# Side-chain changes in a minibinder against a Nonomuraea ATP-binding protein

The site on this ATP-binding protein from Nonomuraea posed a mixed chemical problem. Tryptophan, methionine and aliphatic side chains lay beside acidic ones, so a binder had to cover a greasy surface without burying unpaired charges.

Target sequence: MREDADPRVDSTSPPPGAPVRRLSFGLPDLPQVREFAESGARDVGMSEESVNDFVIAVNEVATNAVTHGAGDAQVRTWSDNGDIVVEVHDEGNWKAGPVPGAVGGMGLWVARLLSSDLTLRIGGRGSTVVMRFPASA

Starting binder, 92 residues: SKEEREKRIIFTMEMTALAIKTAYEQGELEIVKRLLKKFKEKYAEKAKGSEKLKEEAIKLWKELYEFLKKNGDSKEDIKEYLSLENFLEAIN

This is the structural model for those sequences.
């Protein structure tokens, strides 16, 4: 389920020169995270249905980060090879794994269903979720 | 191997069905509708060519139907997504 020590850590970085949008947020800022996600998805031309999926997935992961992590987090988005990529990172260790029924686990399964790919790493430098969505779907 | 891949897909289907039930219990009806559509699309495709995956997907779909029916608050549009006949056609 988790891919500890996976070389793909480096493959989740923005391509050189790609515009990167970012927002730092805490729990009171979740509405602004949803607006950030919506505007980013619309700007790359995603369909209304895909924009909705993207916003739901980002909201679930962002909520996990600020309720079960360190309390503050950063979201970044960029384009990569026809996808919109979103990264949510917080410096905390999530207290429970991504299993439904555990604290913070259900939202990751929703996000995993809605995205084309979801990678989660929990380690000594915090927790990072990276998701991919096709921009042209 | 094929068997290991099938086990992982079954586990994922089971967790996704649980996530849908949880979203419903939390009152997230629009999310539930979207998740039901995604479940049908994703797992109908993954079940092609595997009777084991097909049986599991149908079983979970029936369980979701009974769960939503028993909770007495199915909207007409949610009932559309729960149609077993439409799900069976998507798998075949």
């Amino acid at each position: 389920m988790r891919e500890d020590a996976d070389p793909r850590v480096d493959s989740t970085s923005p391509p050189p020169g790609a515009p990167v949008r970012r927002l730092s947020f805490g729990l009171p800022d979740l509405p602004q995270v949803r607006e950030f996600a919506e505007s980013g998805a619309r700007d790359v031309g995603m369909s209304e249905e895909s924009v909705n999926d993207f916003v739901i997935a980002v909201n679930e992961v962002a909520t996990n980060a600020v309720t079960h992590g360190a309390g503050d987090a950063q979201v970044r988005t960029w384009s990569d090879n026809g996808d919109i990529v979103v990264e949510v990172h917080d410096e905390g260790n999530w207290k429970a794994g991504p299993v439904p029924g555990a604290v913070g686990g259900m939202g990751l399964w929703v996000a995993r269903l809605l995205s084309s790919d979801l990678t989660l790493r929990i380690g000594g430098r915090g927790s990072t979720v990276v998701m991919r969505f096709p921009a042209s779907a | 191997s094929k068997e290991e891949r099938e086990k992982r897909i079954i586990f994922t289907m089971e967790m996704t069905a649980l996530a849908i039930k949880t979203a419903y219990e939390q009152g997230e009806l629009e999310i539930v509708k979207r998740l039901l559509k995604k479940f049908k699309e994703k797992y109908a495709e993954k079940a092609k060519g595997s009777e084991k995956l097909k049986e599991e997907a149908i079983k979970l779909w029936k369980e979701l139907y009974e769960f939503l029916k028993k909770n007495g608050d199915s909207k007409e549009d949610i009932k559309e997504y729960l149609s077993l006949e439409n799900f069976l056609e998507a798998i075949n």

All structures and outcomes were computed, and none was measured in an experiment. Each mutant was made from the best design so far, called the reference, and compared with it. Changed positions always belong to the binder.

## K to L at position 42

K42, on binder helix 2, grazed target R112, L113 and S115. Leucine was predicted to be neutral and was not kept. It made no lasting target contact, suggesting that the lysine had contributed little.

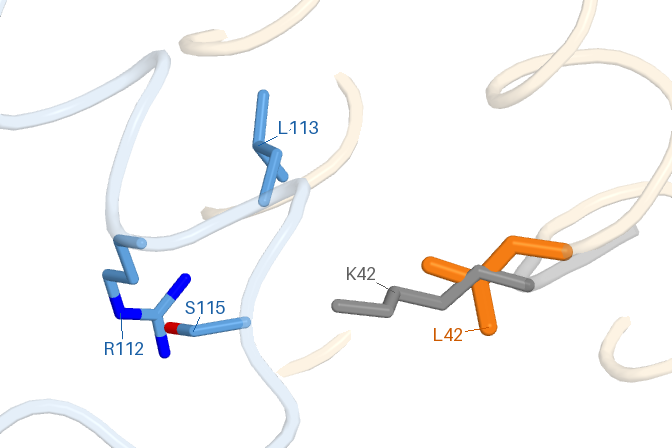
K (gray) to L (orange) at position 42, with target R112, L113 and S115 in blue. Each close-up shows one of several predicted models, with close polar atoms joined by dashes; the text goes by what most predictions agree on, which may be fewer bonds.

## F to D at position 11

F11, on binder helix 1, lay against target W109. With aspartate, computed binding went down sharply, and the binder could not be placed reliably. A negative charge may have been costly beside the indole ring.

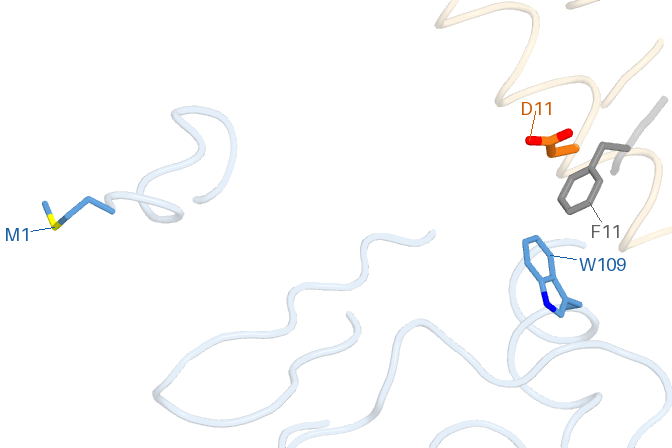
F to D at position 11, with target M1 and W109.

## L to M at position 35

L35, on helix 2, touched target V110, L113 and L114. Methionine was predicted to improve binding, and this mutant became the reference. M35 retained only V110 and L113, so its flexible, unbranched chain probably offered a better fit rather than wider coverage.

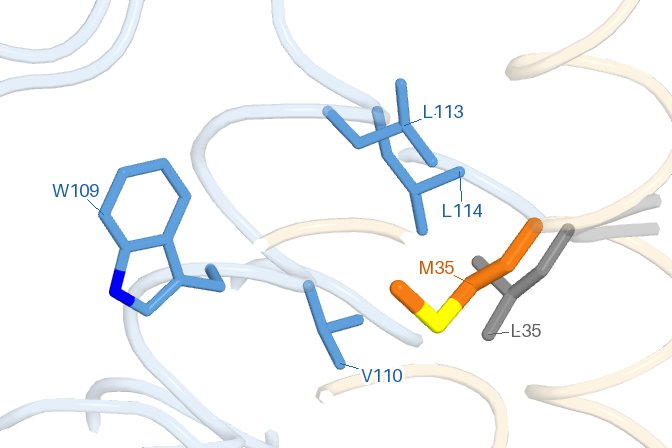
L to M at position 35, with target V110, L113 and L114.

## A to L at position 19

In the new reference, A19 on helix 1 rested on target P100. Predicted binding was much weaker with leucine. It reached target M106, W109 and V110, but binder M35, K38 and K42 each lost a contact, as though the added bulk had displaced helix 2.

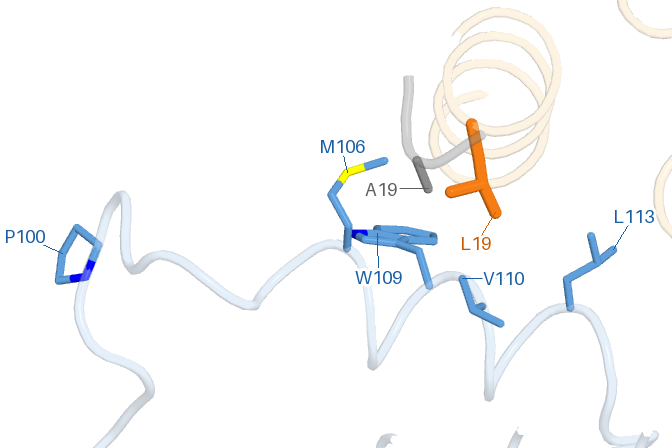
A to L at position 19, with target P100, M106, W109 and V110.

## T to K at position 16, K to R at position 42

T16, on helix 1, touched target L113, and K42 hydrogen-bonded to that residue's backbone. The mutant ranked far lower. K16 met target W109, R112 and L113, while R42 bonded to the backbone of R112, L113 and S115. Lysine beside target R112 may have been repulsive, though neither change was tested alone.

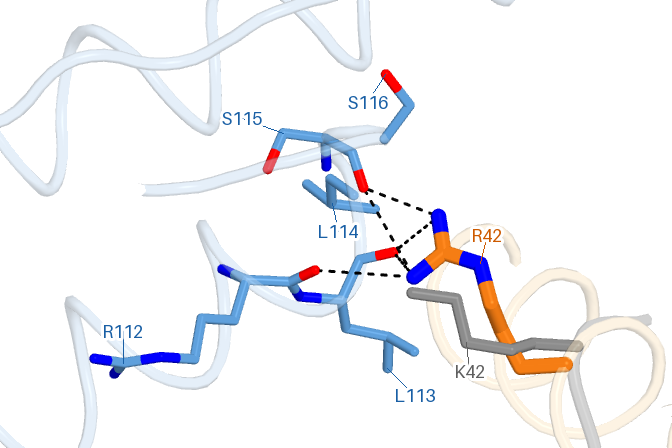
K to R at position 42, with target R112, L113 and S115.

## K to L at position 42, alongside M35

This time the lysine being replaced had a hydrogen bond to the target L113 backbone. Computed binding was about the same, and the reference stayed. Leucine only brushed L113, so the bond appeared dispensable.

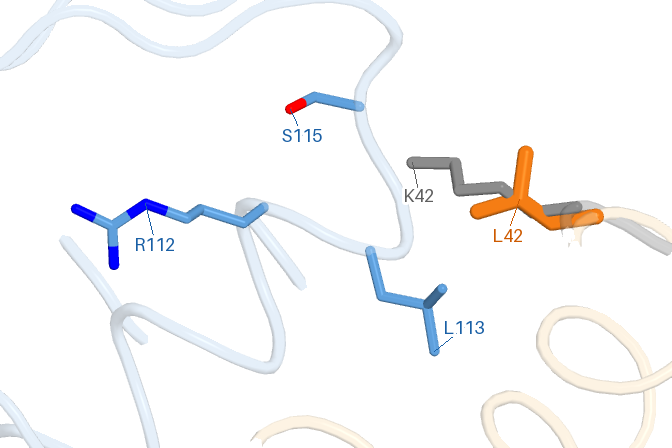
K to L at position 42, with target R112, L113 and S115.

## I to T at position 31, F to A at position 39

On helix 2, I31 contacted target I56 and V110, while F39 hardly reached target L113. The pair was predicted to be beneficial and was carried forward. T31 kept only faint contact, but A39 settled against L113. Less bulk may have let the helix seat better, although the credit could not be divided.

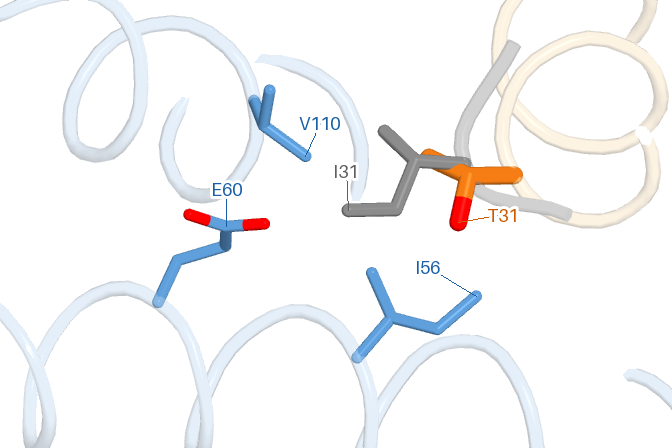
I to T at position 31, with target I56, E60 and V110.

## F to M at position 11, K to I at position 42

F11 met target W109, while K42 lay against target L113 and bonded to the backbone of R112, L113 and S115. The changes were predicted to impair binding severely. No reliable complex emerged, leaving no contacts to explain the loss.

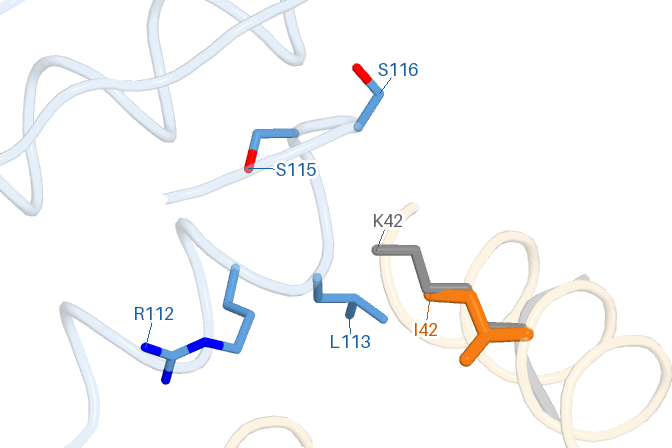
K to I at position 42, with target R112, L113 and S115.

## F to K at position 11, T to S at position 16

F11 and T16 touched target W109 and L113, respectively. The mutant ranked level with the reference and was not adopted. S16 held on to L113, whereas K11 merely skimmed target P98. The aromatic contact therefore seemed inessential, at least alongside S16.

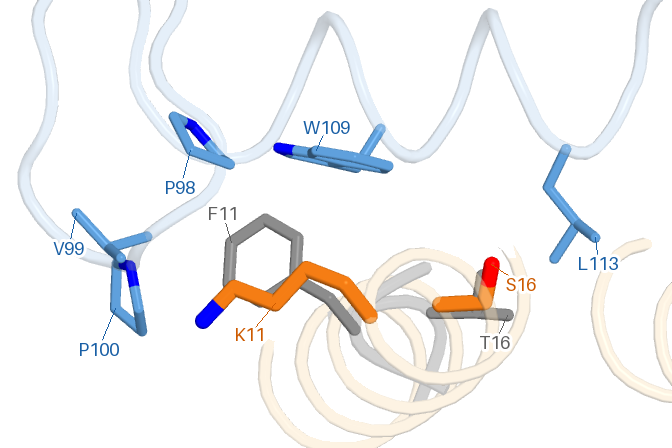
F to K at position 11 and T to S at position 16, with target P98, W109 and L113.

## E to F at position 30

E30, on helix 2, had no consistent partner on the target. Computed binding went up with phenylalanine, which joined the reference. The ring lay against target N52 and I56, probably extending the buried surface. Removing a negative charge near an acidic region may also have helped.

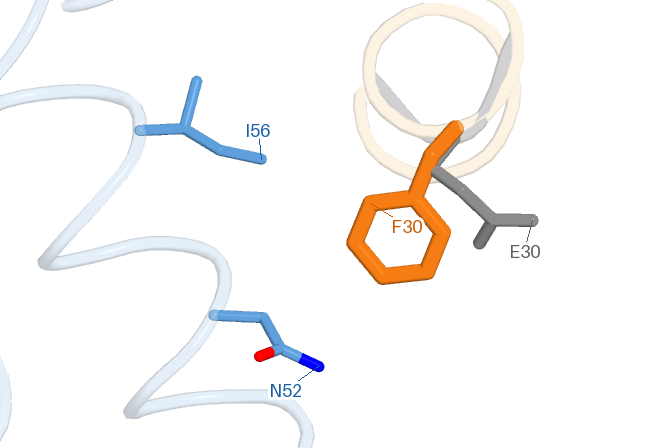
E to F at position 30, with target N52 and I56.

## F to Q at position 11, K to R at position 38

F11 rested on target W109. K38, on helix 2, formed a salt bridge with target D53 and lay across L113 and L114. Predicted binding was weaker. Q11 had no stable contact, and R38 kept the leucines but lost the bridge. Either loss could have contributed.

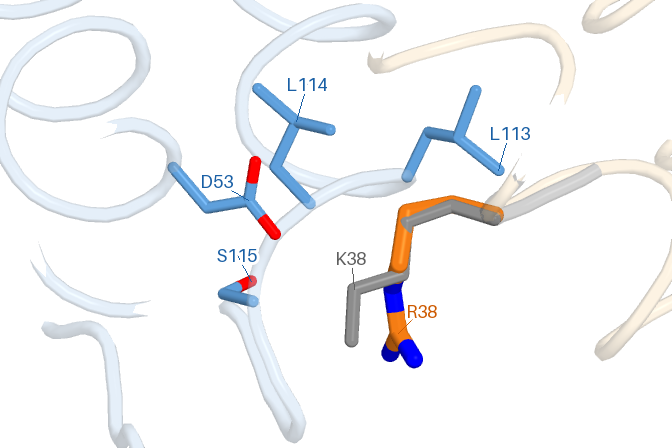
K to R at position 38, with target D53, L113 and L114.

## M to L at position 35

M35 sat against target V110 and L113. Restoring leucine was predicted to be deleterious, even though it regained target L114. This matched the earlier comparison and again suggested that shape mattered more than an extra contact.

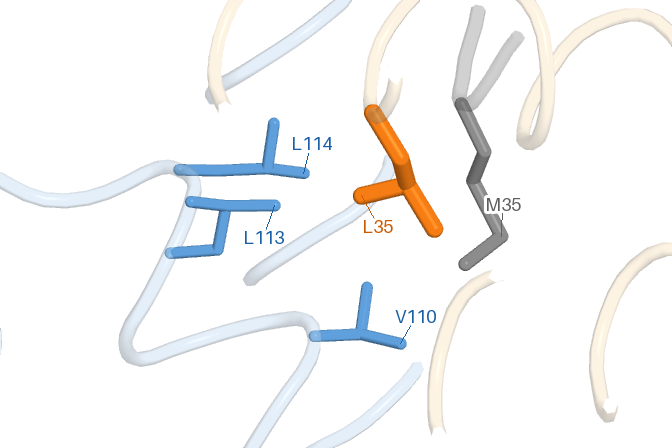
M to L at position 35, with target V110, L113 and L114.

## L to W at position 18

L18, on helix 1, touched target M106. Tryptophan was predicted to be neutral and was not retained. It added target G105, but binder A19 lost its contact with M106, perhaps cancelling any gain.

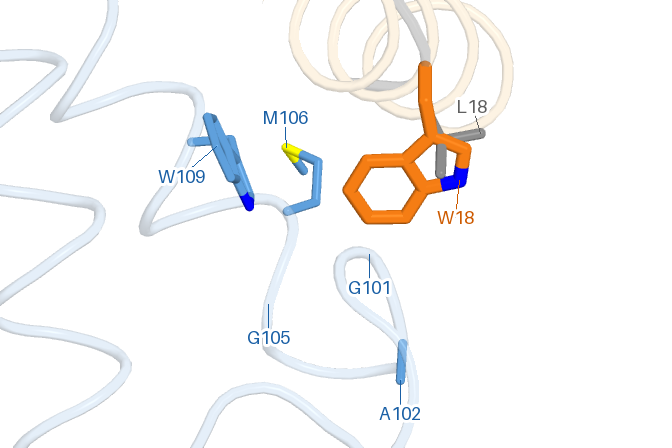
L to W at position 18, with target G105 and M106.

## K to Y at position 38, A to M at position 39

K38 paired with target D53 and touched L113 and L114, while A39 also met L113. Computed binding fell steeply. Y38 replaced the salt bridge with a hydrogen bond, M39 scarcely reached L113, and binder K37 lost its bridge to target E49. Lost charge pairing and crowding were both plausible causes.

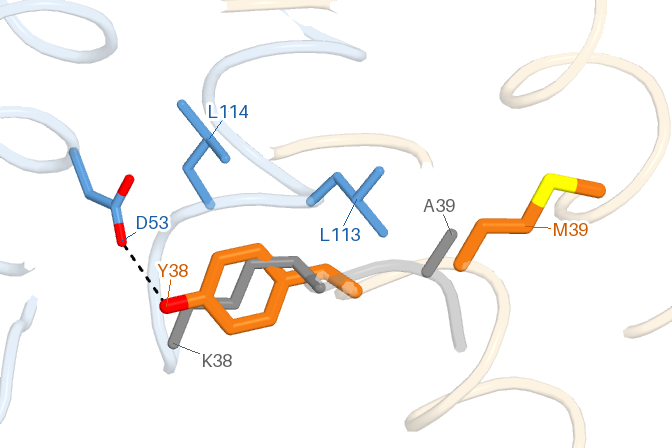
K to Y at position 38 and A to M at position 39, with target D53, L113 and L114.

## Y to W at position 43, L to V at position 82

Neither Y43 on helix 2 nor L82 on helix 4 made lasting contact with the target. The mutant ranked higher and became the reference. W43 and V82 also stayed off the interface, so contacts did not explain the gain. The binder's own packing may have shifted.

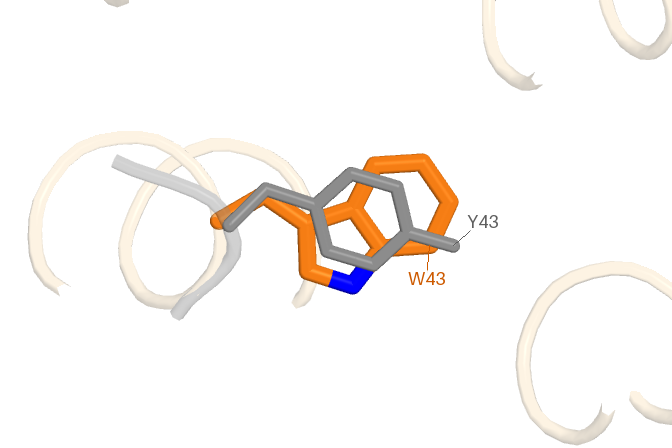
Y to W at position 43, with no target residue near enough to show.

## T to E at position 16, T to R at position 31

T16 contacted target L113, and T31 lightly touched target I56 and V110. The pair was predicted to impair binding. E16 kept L113, and R31 met I56 and formed a salt bridge with target E60, while binder R34 lost I56. The new bridge may not have repaid the cost of placing charges against nonpolar surface.

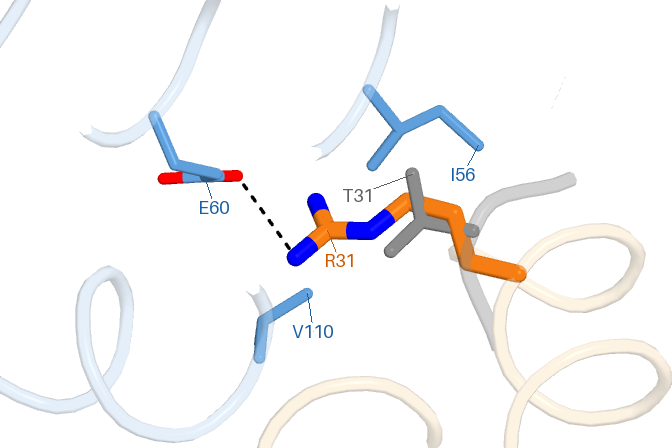
T to R at position 31, with target I56, E60 and V110.

## T to S at position 31, A to E at position 39

T31 grazed target I56 and V110, while A39 sat on target L113. This mutant ranked far lower and had no dependable bound arrangement. A carboxylate against L113 seemed a likelier cause than the loss of a methyl group, but the changes were not separated.

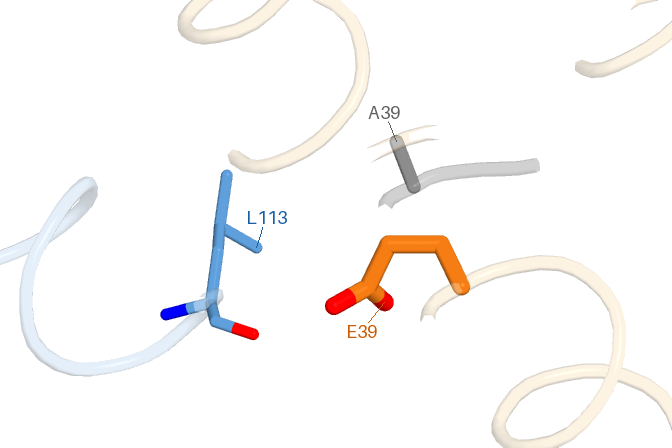
A to E at position 39, with target L113.

## M to I at position 35, K to M at position 38

M35 covered target V110 and L113, and K38 bridged to target D53 while touching L113 and L114. Predicted binding was far weaker, and the binder's placement became uncertain. Branching at position 35, the missing charge at 38, or both may have been responsible.

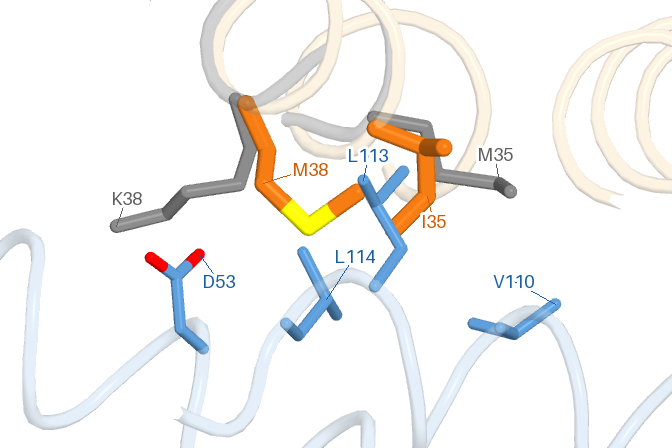
M to I at position 35 and K to M at position 38, overlaid on the reference pose, with target D53, V110, L113 and L114.

## The final design and what the predictions favored

The best design was the mutant that introduced W43 and V82, and it also carried F30, T31, M35 and A39. It ranked far above the start, with a confidently modelled interface.

Final sequence: SKEEREKRIIFTMEMTALAIKTAYEQGELFTVKRMLKKAKEKWAEKAKGSEKLKEEAIKLWKELYEFLKKNGDSKEDIKEYVSLENFLEAIN

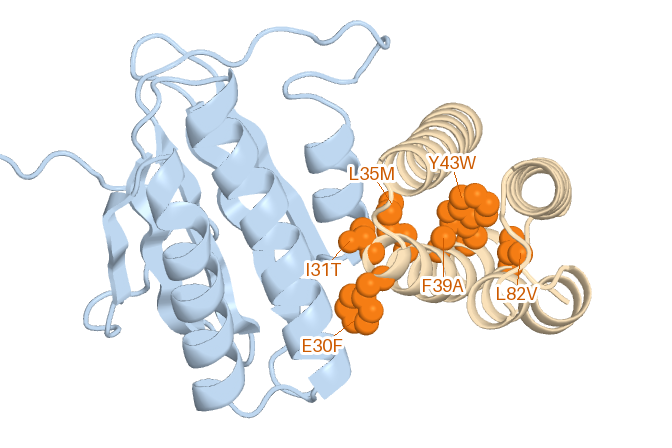
The final complex, with the target pale blue, the binder pale orange and side chains that differ from the start as orange spheres.

On helix 1, the predictions favored a largely nonpolar face. Binder F11, T12 and M15 covered target W109, while M15, L18, A19 and T22 surrounded target M106. Position 19 was best left small, and position 16, against target L113, small and uncharged. Position 11 accepted lysine alongside S16.

On helix 2, they favored an aromatic ring at 30 over target N52 and I56, methionine at 35 against target V110 and L113, and small residues at 31 and 39 together. Binder R34, K37 and K38 supplied positive charges for target E49 and D53, whereas K42 could give way to leucine in the early designs.

The predictions argued against aspartate at 11 and leucine at 19 or 35. Less certainly, because the evidence came from paired changes, they also disfavored charge at 16, bulk or charge at 39, and any replacement of K38 that gave up its salt bridge to target D53.